Mutating a minibinder against a DinB family protein

The surface that the binder covered on its target, a DinB family protein from a Planctomycetota bacterium, consisted mainly of a loop running into a short helix, with a second patch formed by an earlier loop and a helix near the C-terminus. The binder was a helical protein of 75 residues.

Target sequence: MRDEILNGFEIERRRLRAVLQGVPSSCWAEQPAGLVNHAAWTVGHLAVSMEAIGGELGLAPWLDAPWRARHGQGSSPVAIRAAYPESPMLFDTFDGGADRVVTAVRGMPDEAWRGPLPDERHHATYPSLAHAVLHVLVGHTAFHVGQVGAWAQALRAWHARHA

Starting binder sequence: MPKPHISEAALRFVQQIARDLVADPNNPEAHDIIRRMAPDDAGHFREVTREAYRRGLISRRGRDTVLETTARLRA

Structure prediction before any mutation:
């Protein structure tokens, strides 16, 4: 199942770039049609999610506190573009974290992979480390890719009406 | 695109900027953000700052520091 999870994750990584293709970085903090989560927050949030699951895989943290505060769980997107990094940095940070996580998953001993998460607070949700990795890499990423894809459609519709 | 009404997220964003600038008036992240704002964003940011003060979410010192820094960095 490990290889299927990692392949599913790679599909979602490609979809993320595809749904945002052609959207200028300058538009990444817009909230069309009252949508709250915009592209800059979403990609930054996915980077935080990689750090979070990376910790369960034994990786040292790699993001700074301002990044976690701006994009992490409990944060809310603001419609101020300058509050967020430009799209190349957002993509690079997510992909760099994703690559770290993929490497850690491939190197994880089978006992630990099938065993409980280090963080006991998640045991009721995730029966094993493998379950958590499946959800975070595939389920959570696909959710946000779908959400930001709808955002991109709403943005394009707004621009078409005001061309 | 028109800016949304003043949201709770915008108020919390200003609260954090106010805390950062009161703690360190030369906070490099806050300075970078303020310098890079488009004119419409800067206008909204000032509006949210004044509203945060009216609601008691930031102090007078916090409000004045944010507005003075914004004016200085964008002059």
């Amino acid at each position: 199942m490990r290889d299927e999870i990692l392949n599913g994750f790679e599909i979602e990584r490609r979809r993320l770039r595809a749904v945002l293709q052609g959207v200028p970085s300058s538009c990444w903090a817009e909230q069309p049609a009252g949508l709250v989560n915009h592209a800059a927050w979403t990609v930054g949030h996915l980077a935080v999610s990689m750090e979070a699951i990376g910790g369960e895989l034994g990786l040292a943290p790699w993001l700074d506190a301002p990044w976690r505060a701006r994009h992490g769980q409990g944060s809310s997107p603001v419609a101020i573009r300058a509050a967020y990094p430009e799209s190349p940095m957002l993509f690079d940070t997510f992909d760099g974290g994703a690559d770290r996580v993929v490497t850690a998953v491939r190197g994880m001993p089978d006992e630990a992979w099938r065993g409980p998460l280090p963080d006991e607070r998640h045991h009721a949700t995730y029966p094993s480390l493998a379950h958590a990795v499946l959800h975070v890499l595939v389920g959570h990423t696909a959710f946000h890719v779908g959400q930001v894809g709808a955002w991109a459609q709403a943005l394009r519709a707004w621009h078409a009406r005001h061309a | 695109m028109p800016k949304p009404h003043i949201s709770e997220a915008a108020l919390r964003f200003v609260q954090q900027i106010a805390r950062d600038l009161v703690a360190d008036p030369n906070n490099p992240e806050a300075h970078d953000i303020i310098r890079r704002m488009a004119p419409d964003d800067a206008g909204h940011f000032r509006e949210v700052t004044r509203e945060a003060y009216r609601r008691g979410l930031i102090s007078r010192r916090g409000r004045d520091t944010v507005l003075e820094t914004t004016a200085r960095l964008r002059a």

All structures and outcomes here were computed, and none was measured in an experiment. Each design was made from the best one so far, called the parent, and compared with it. Residues belong to the binder unless marked as the target's.

Design 1. R12N/F13H altered helix 1, where R12 hydrogen-bonded to target S76 and F13 packed against target R70, V78, I80 and A83. The binding prediction was a large loss. No reliable pose emerged. Histidine probably suited this mostly nonpolar patch poorly, although the two mutations were not separated.

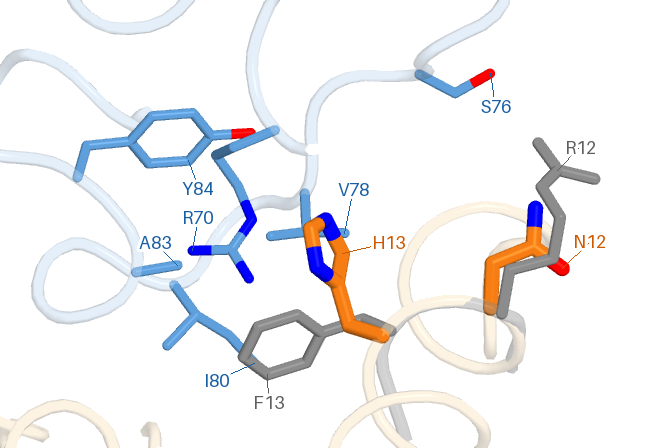
R12N/F13H on the parent's pose near target R70, S76, V78, I80 and A83, with old side chains gray, new ones orange and target residues blue. Throughout, dashed lines are the polar contacts of just the one model drawn; only those that persist from model to model count as bonds in the text.

Design 2. F13L/D41F changed the same phenylalanine along with D41 in helix 3, which lay against target I80 and hydrogen-bonded to the backbone of target R81. There was reason to expect much weaker binding. The binder could not be placed with confidence. Leucine offers less surface than phenylalanine, and F41 could not form the hydrogen bond, so either may have contributed.

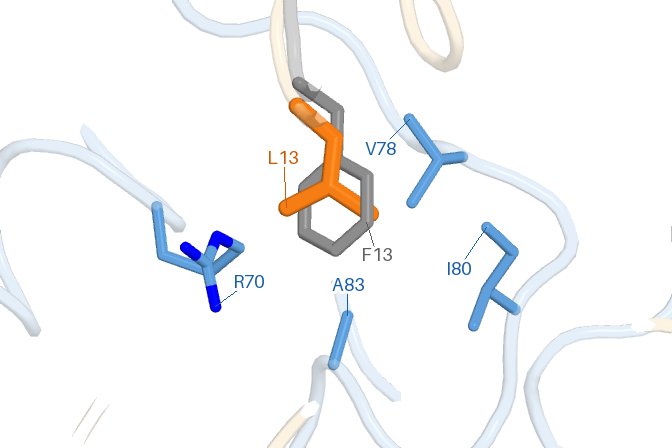
F13L on the parent's pose, with target R70, V78, I80 and A83.

Design 3. A9I/A10Y enlarged two helix 1 alanines, of which A9 rested on target S76 and A10 only grazed target V78. Relative to the parent, the pair greatly weakened the predicted association. The pose became uncertain, perhaps because the helix ran too close to the target loop to admit such bulk.

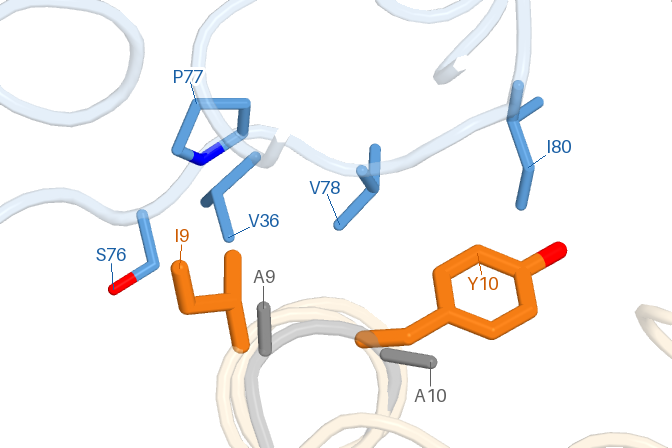
A9I/A10Y on the parent's pose, beside target S76, P77, V78 and I80.

Design 4. D32Y replaced a helix 2 aspartate that had no lasting contact with the target. With this mutation, the modeled binder appeared to bind far less tightly. No dependable pose remained, and the parent's contacts did not explain why.

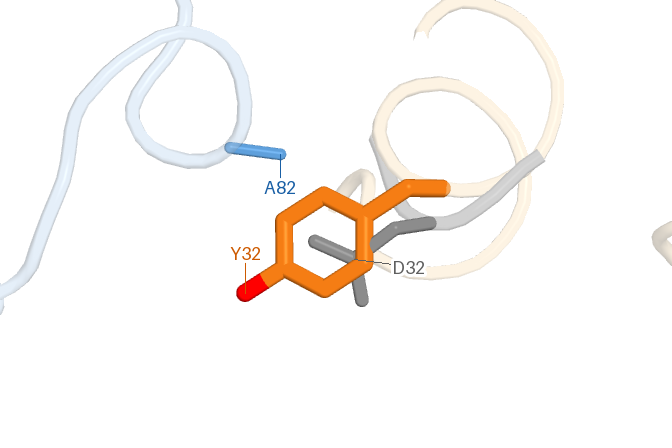
D32Y, shown with target A82.

Design 5. R50N/A52M changed two helix 3 residues, neither in regular contact with the target. Modeling suggested that the binder lost affinity. The new residues also stayed clear of the target, so any cause was probably indirect, such as asparagine's weaker preference for helices.

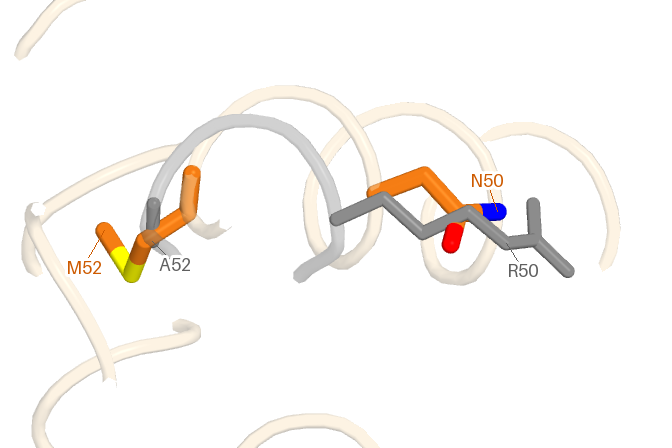
R50N/A52M, with no target residue near enough to be drawn.

Design 6. I33P/D41N replaced I33, which leaned on target A82 from helix 2, and D41, the partner of target I80 and R81. These mutations were predicted to worsen binding severely. No trustworthy pose was found. Proline lacks the backbone NH that a helix needs and may have distorted helix 2, but removing the charge at position 41 could also have mattered.

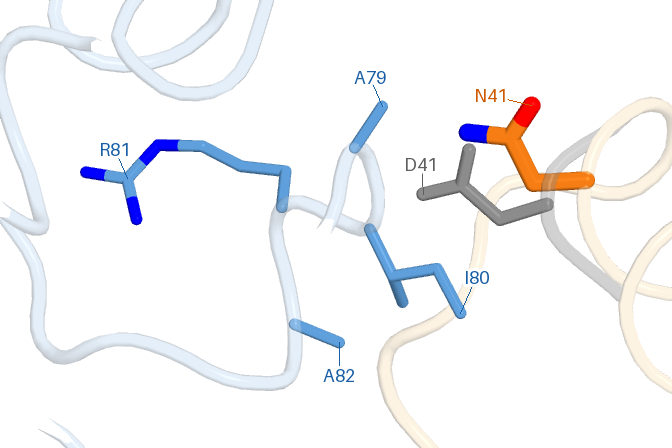
D41N on the parent's pose, next to target A79, I80, R81 and A82.

Design 7. E29K/R36N lay in helix 2, where E29 made no persistent target contact and R36 both packed on target A82 and hydrogen-bonded to its backbone. The computed verdict was a large loss of binding. The complex had no well-defined pose. Asparagine was plausibly too short to reach as arginine had, though the charge reversal at position 29 was not tested alone.

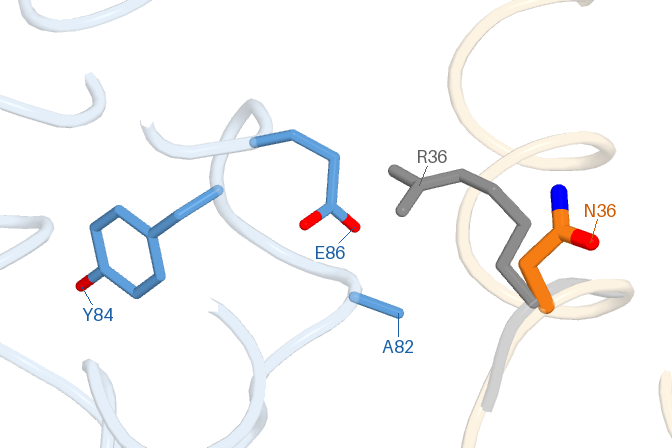
R36N on the parent's pose, with target A82, Y84 and E86.

Design 8. I33Y/F45H put tyrosine in place of the isoleucine against target A82, and histidine in place of a helix 3 phenylalanine that brushed target I80. Binding was expected to be much weaker. The binder found no convincing placement. Crowding at position 33 and added polarity at position 45 were both possible causes.

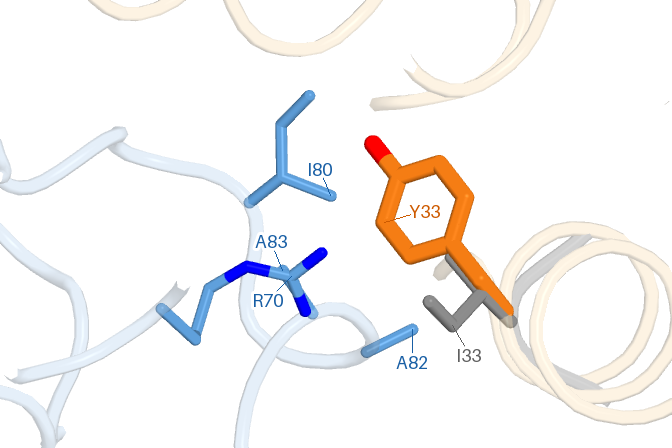
I33Y from the double mutant on the parent's pose, near target R70, I80, A82 and A83.

Design 9. I33Y was next made alone, again replacing the side chain that met target A82. Compared with the parent, it sharply weakened the modeled association. The pose was again unresolved, so F45H was not needed to explain the previous result. The site probably had room for a compact branched side chain but not a phenol ring.

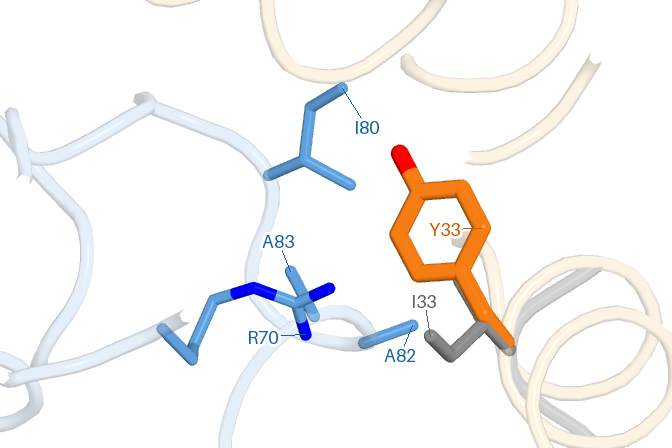
I33Y alone on the parent's pose, near target R70, I80, A82 and A83.

Design 10. F13M exchanged the ring that lay against target R70, V78, I80 and A83 for a flexible nonpolar chain. With methionine, the binder was predicted to bind less tightly. M13 still touched target V78, I80 and A83 but no longer reached target R70. A broad aromatic face seemed to cover this patch better, possibly aided by a cation–π interaction with the arginine.

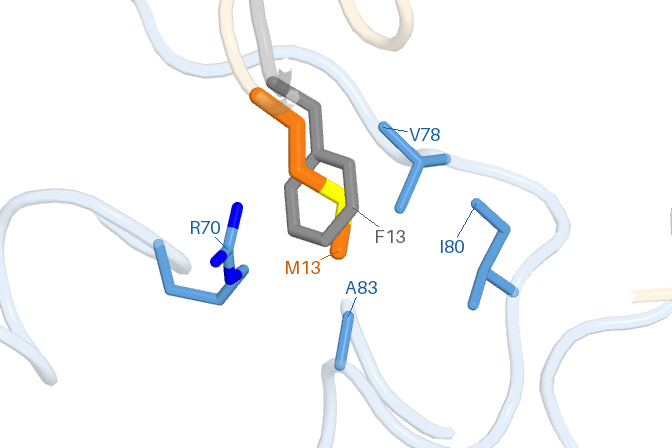
F13M among target R70, V78, I80 and A83.

Design 11. P4E/R19L removed a proline in the N-terminal loop that sat on target A79, and a helix 1 arginine without a stable target contact. Modeling suggested that the binder roughly retained its affinity, and the parent was kept. Neither new residue engaged the target. However, K3 now packed on target A79 and the M1 backbone hydrogen-bonded to target E30, which may have offset the lost proline contact.

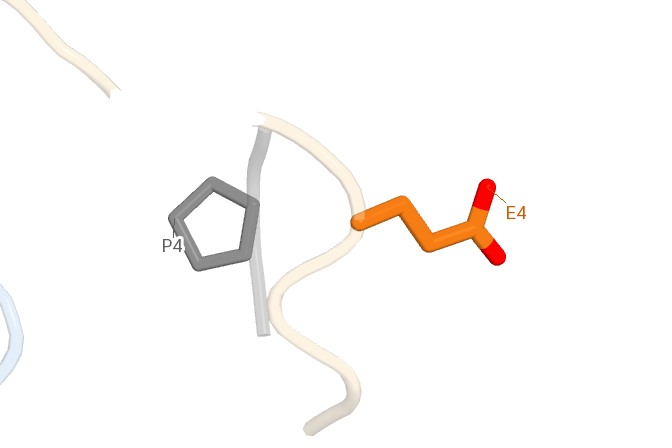
P4E, with the parent laid onto the new pose and no target residue close enough to be drawn.

Design 12. M37Y changed the loop residue between helices 2 and 3 that packed against target I80. This mutation was computed to worsen binding greatly. No credible pose resulted. Methionine can bend around a neighboring side chain, whereas a rigid ring with a hydroxyl group probably fitted less readily.

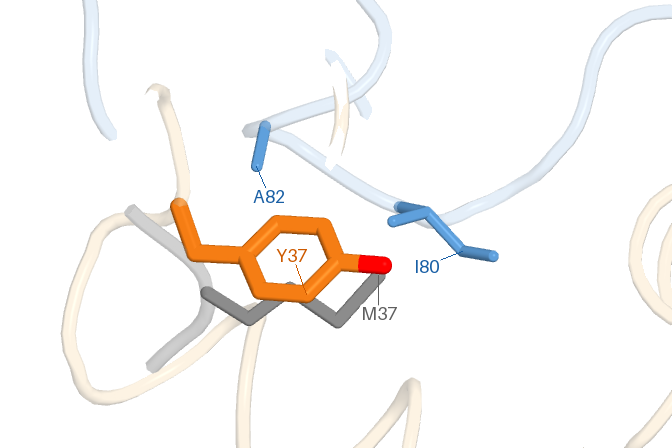
M37Y beside target I80 and A82.

Design 13. H44F/T49V made two helix 3 positions more hydrophobic, neither of which had consistently touched the target. The binding prediction was a gain, and this design became the parent. F44 now packed against target I80, while V49 remained out of contact. Extra nonpolar burial around the isoleucine was the likeliest reason, although a contribution from T49V could not be excluded.

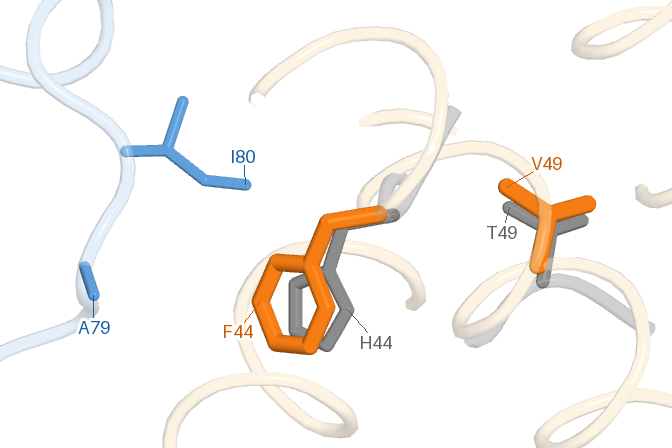
H44F/T49V, shown with target A79 and I80.

Design 14. M1V/A10D changed M1, which lay on target E30, P32 and W158, and A10, which skimmed target V78. There was reason to expect stronger binding, and both mutations were carried forward. V1 kept the same partners, D10 hydrogen-bonded to the backbone of target A79, and F44 gained contact with that alanine. Meanwhile, R12 lost its bond to target S76, and I33 lost a contact with target A83. A carboxylate is well suited to accept a bond from a backbone NH and may have anchored the loop, but neither mutation was tested singly.

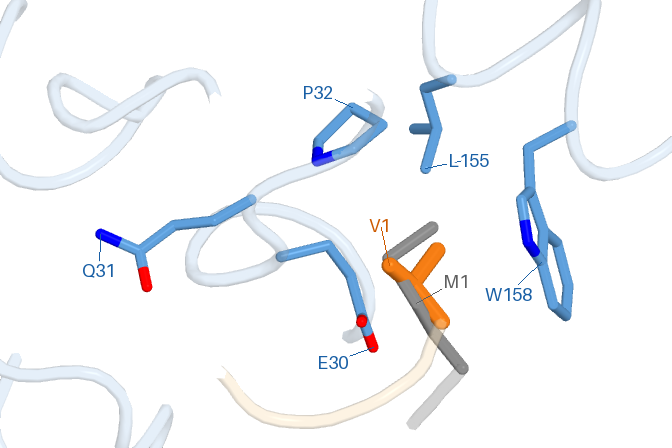
M1V with target E30, Q31, P32, L155 and W158.

Design 15. A9L/D10F replaced the alanine on target S76 and the aspartate bonded to target A79. Relative to the parent, the predicted association was far weaker. No pose could be assigned reliably. Phenylalanine could not make the aspartate's hydrogen bond and, as in design 3, two large side chains probably crowded the target loop.

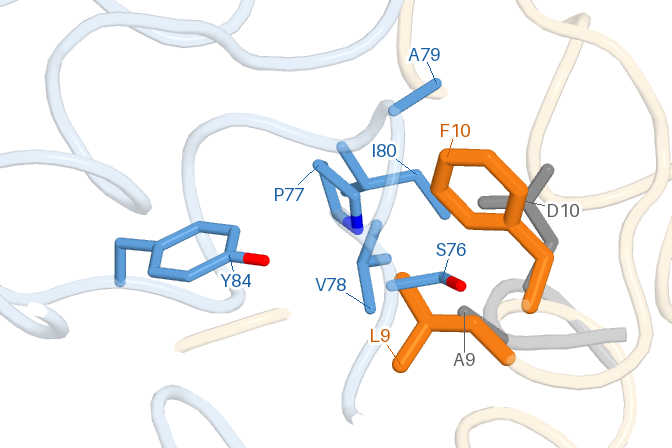
A9L/D10F on the parent's pose, along target S76, P77, V78, A79 and I80.

Design 16. A9G removed the methyl group that rested against target S76. With glycine, the modeled binder appeared to bind more tightly, and this design became the parent. G9 made only glancing contact with target S76, P77 and V78. Although glycine usually destabilizes helices, here it may have let helix 1 settle more comfortably against the loop, in keeping with the results of the bulkier pairs at positions 9 and 10.

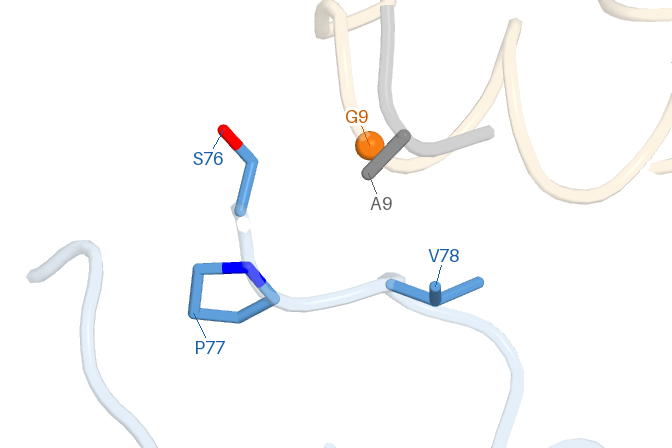
A9G opposite target S76, P77 and V78.

Design 17. D10N/R36Y changed the residues that hydrogen-bonded to the backbone of target A79 and A82, respectively. Modeling suggested that the binder lost much of its affinity. The pose shifted, leaving N10 only lightly touching target P77, V78 and A79, and Y36 just brushing target A82. F44 also lost its contact with target A79. The loss of both backbone bonds was the probable cause, though the share of each was unknown.

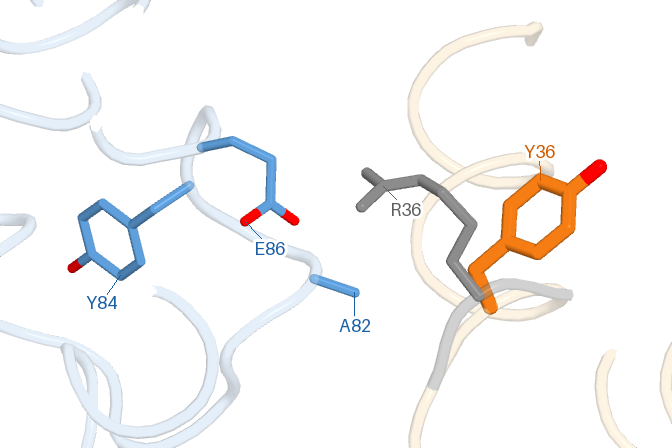
R36Y near target A82, Y84 and E86.

The best design overall was design 16, which carried M1V/A9G/A10D/H44F/T49V. It had a confidently modeled interface and was predicted to bind far better than the starting binder.

Final binder sequence: VPKPHISEGDLRFVQQIARDLVADPNNPEAHDIIRRMAPDDAGFFREVVREAYRRGLISRRGRDTVLETTARLRA

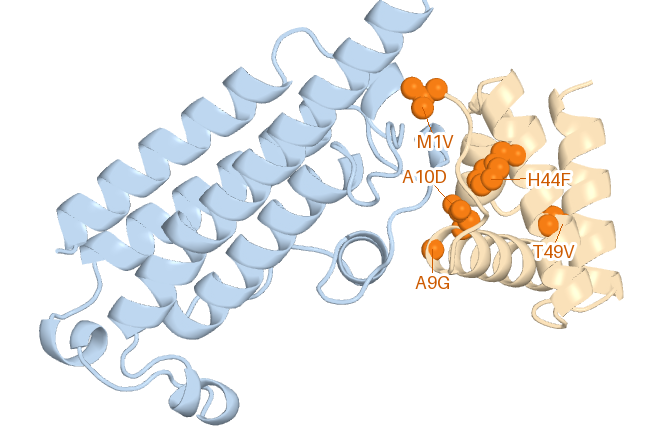
The final complex, with the target pale blue, the binder pale orange and side chains that differ from the start as orange spheres.

The predictions favored a binder that combined nonpolar packing around target I80 with hydrogen bonds to the neighboring backbone. Phenylalanine was preferred at position 13, spanning target R70, V78, I80 and A83. Flexible M37 and aromatic F44 and F45 also enclosed target I80, and compact I33 met target A82. K3, D10, R36 and D41 bonded to the backbone of target A79, R81 and A82, though none was mutated in isolation. At the second patch, a nonpolar first residue and P2 covered target W158. Position 9 did best with no side chain, while the contacts of P4 and R12 appeared dispensable.

The models argued against tyrosine at position 32, 33 or 37 and methionine at position 13. They also disfavored designs with paired bulky residues at positions 9 and 10, proline within helix 2, or replacements for D10, R36 or D41.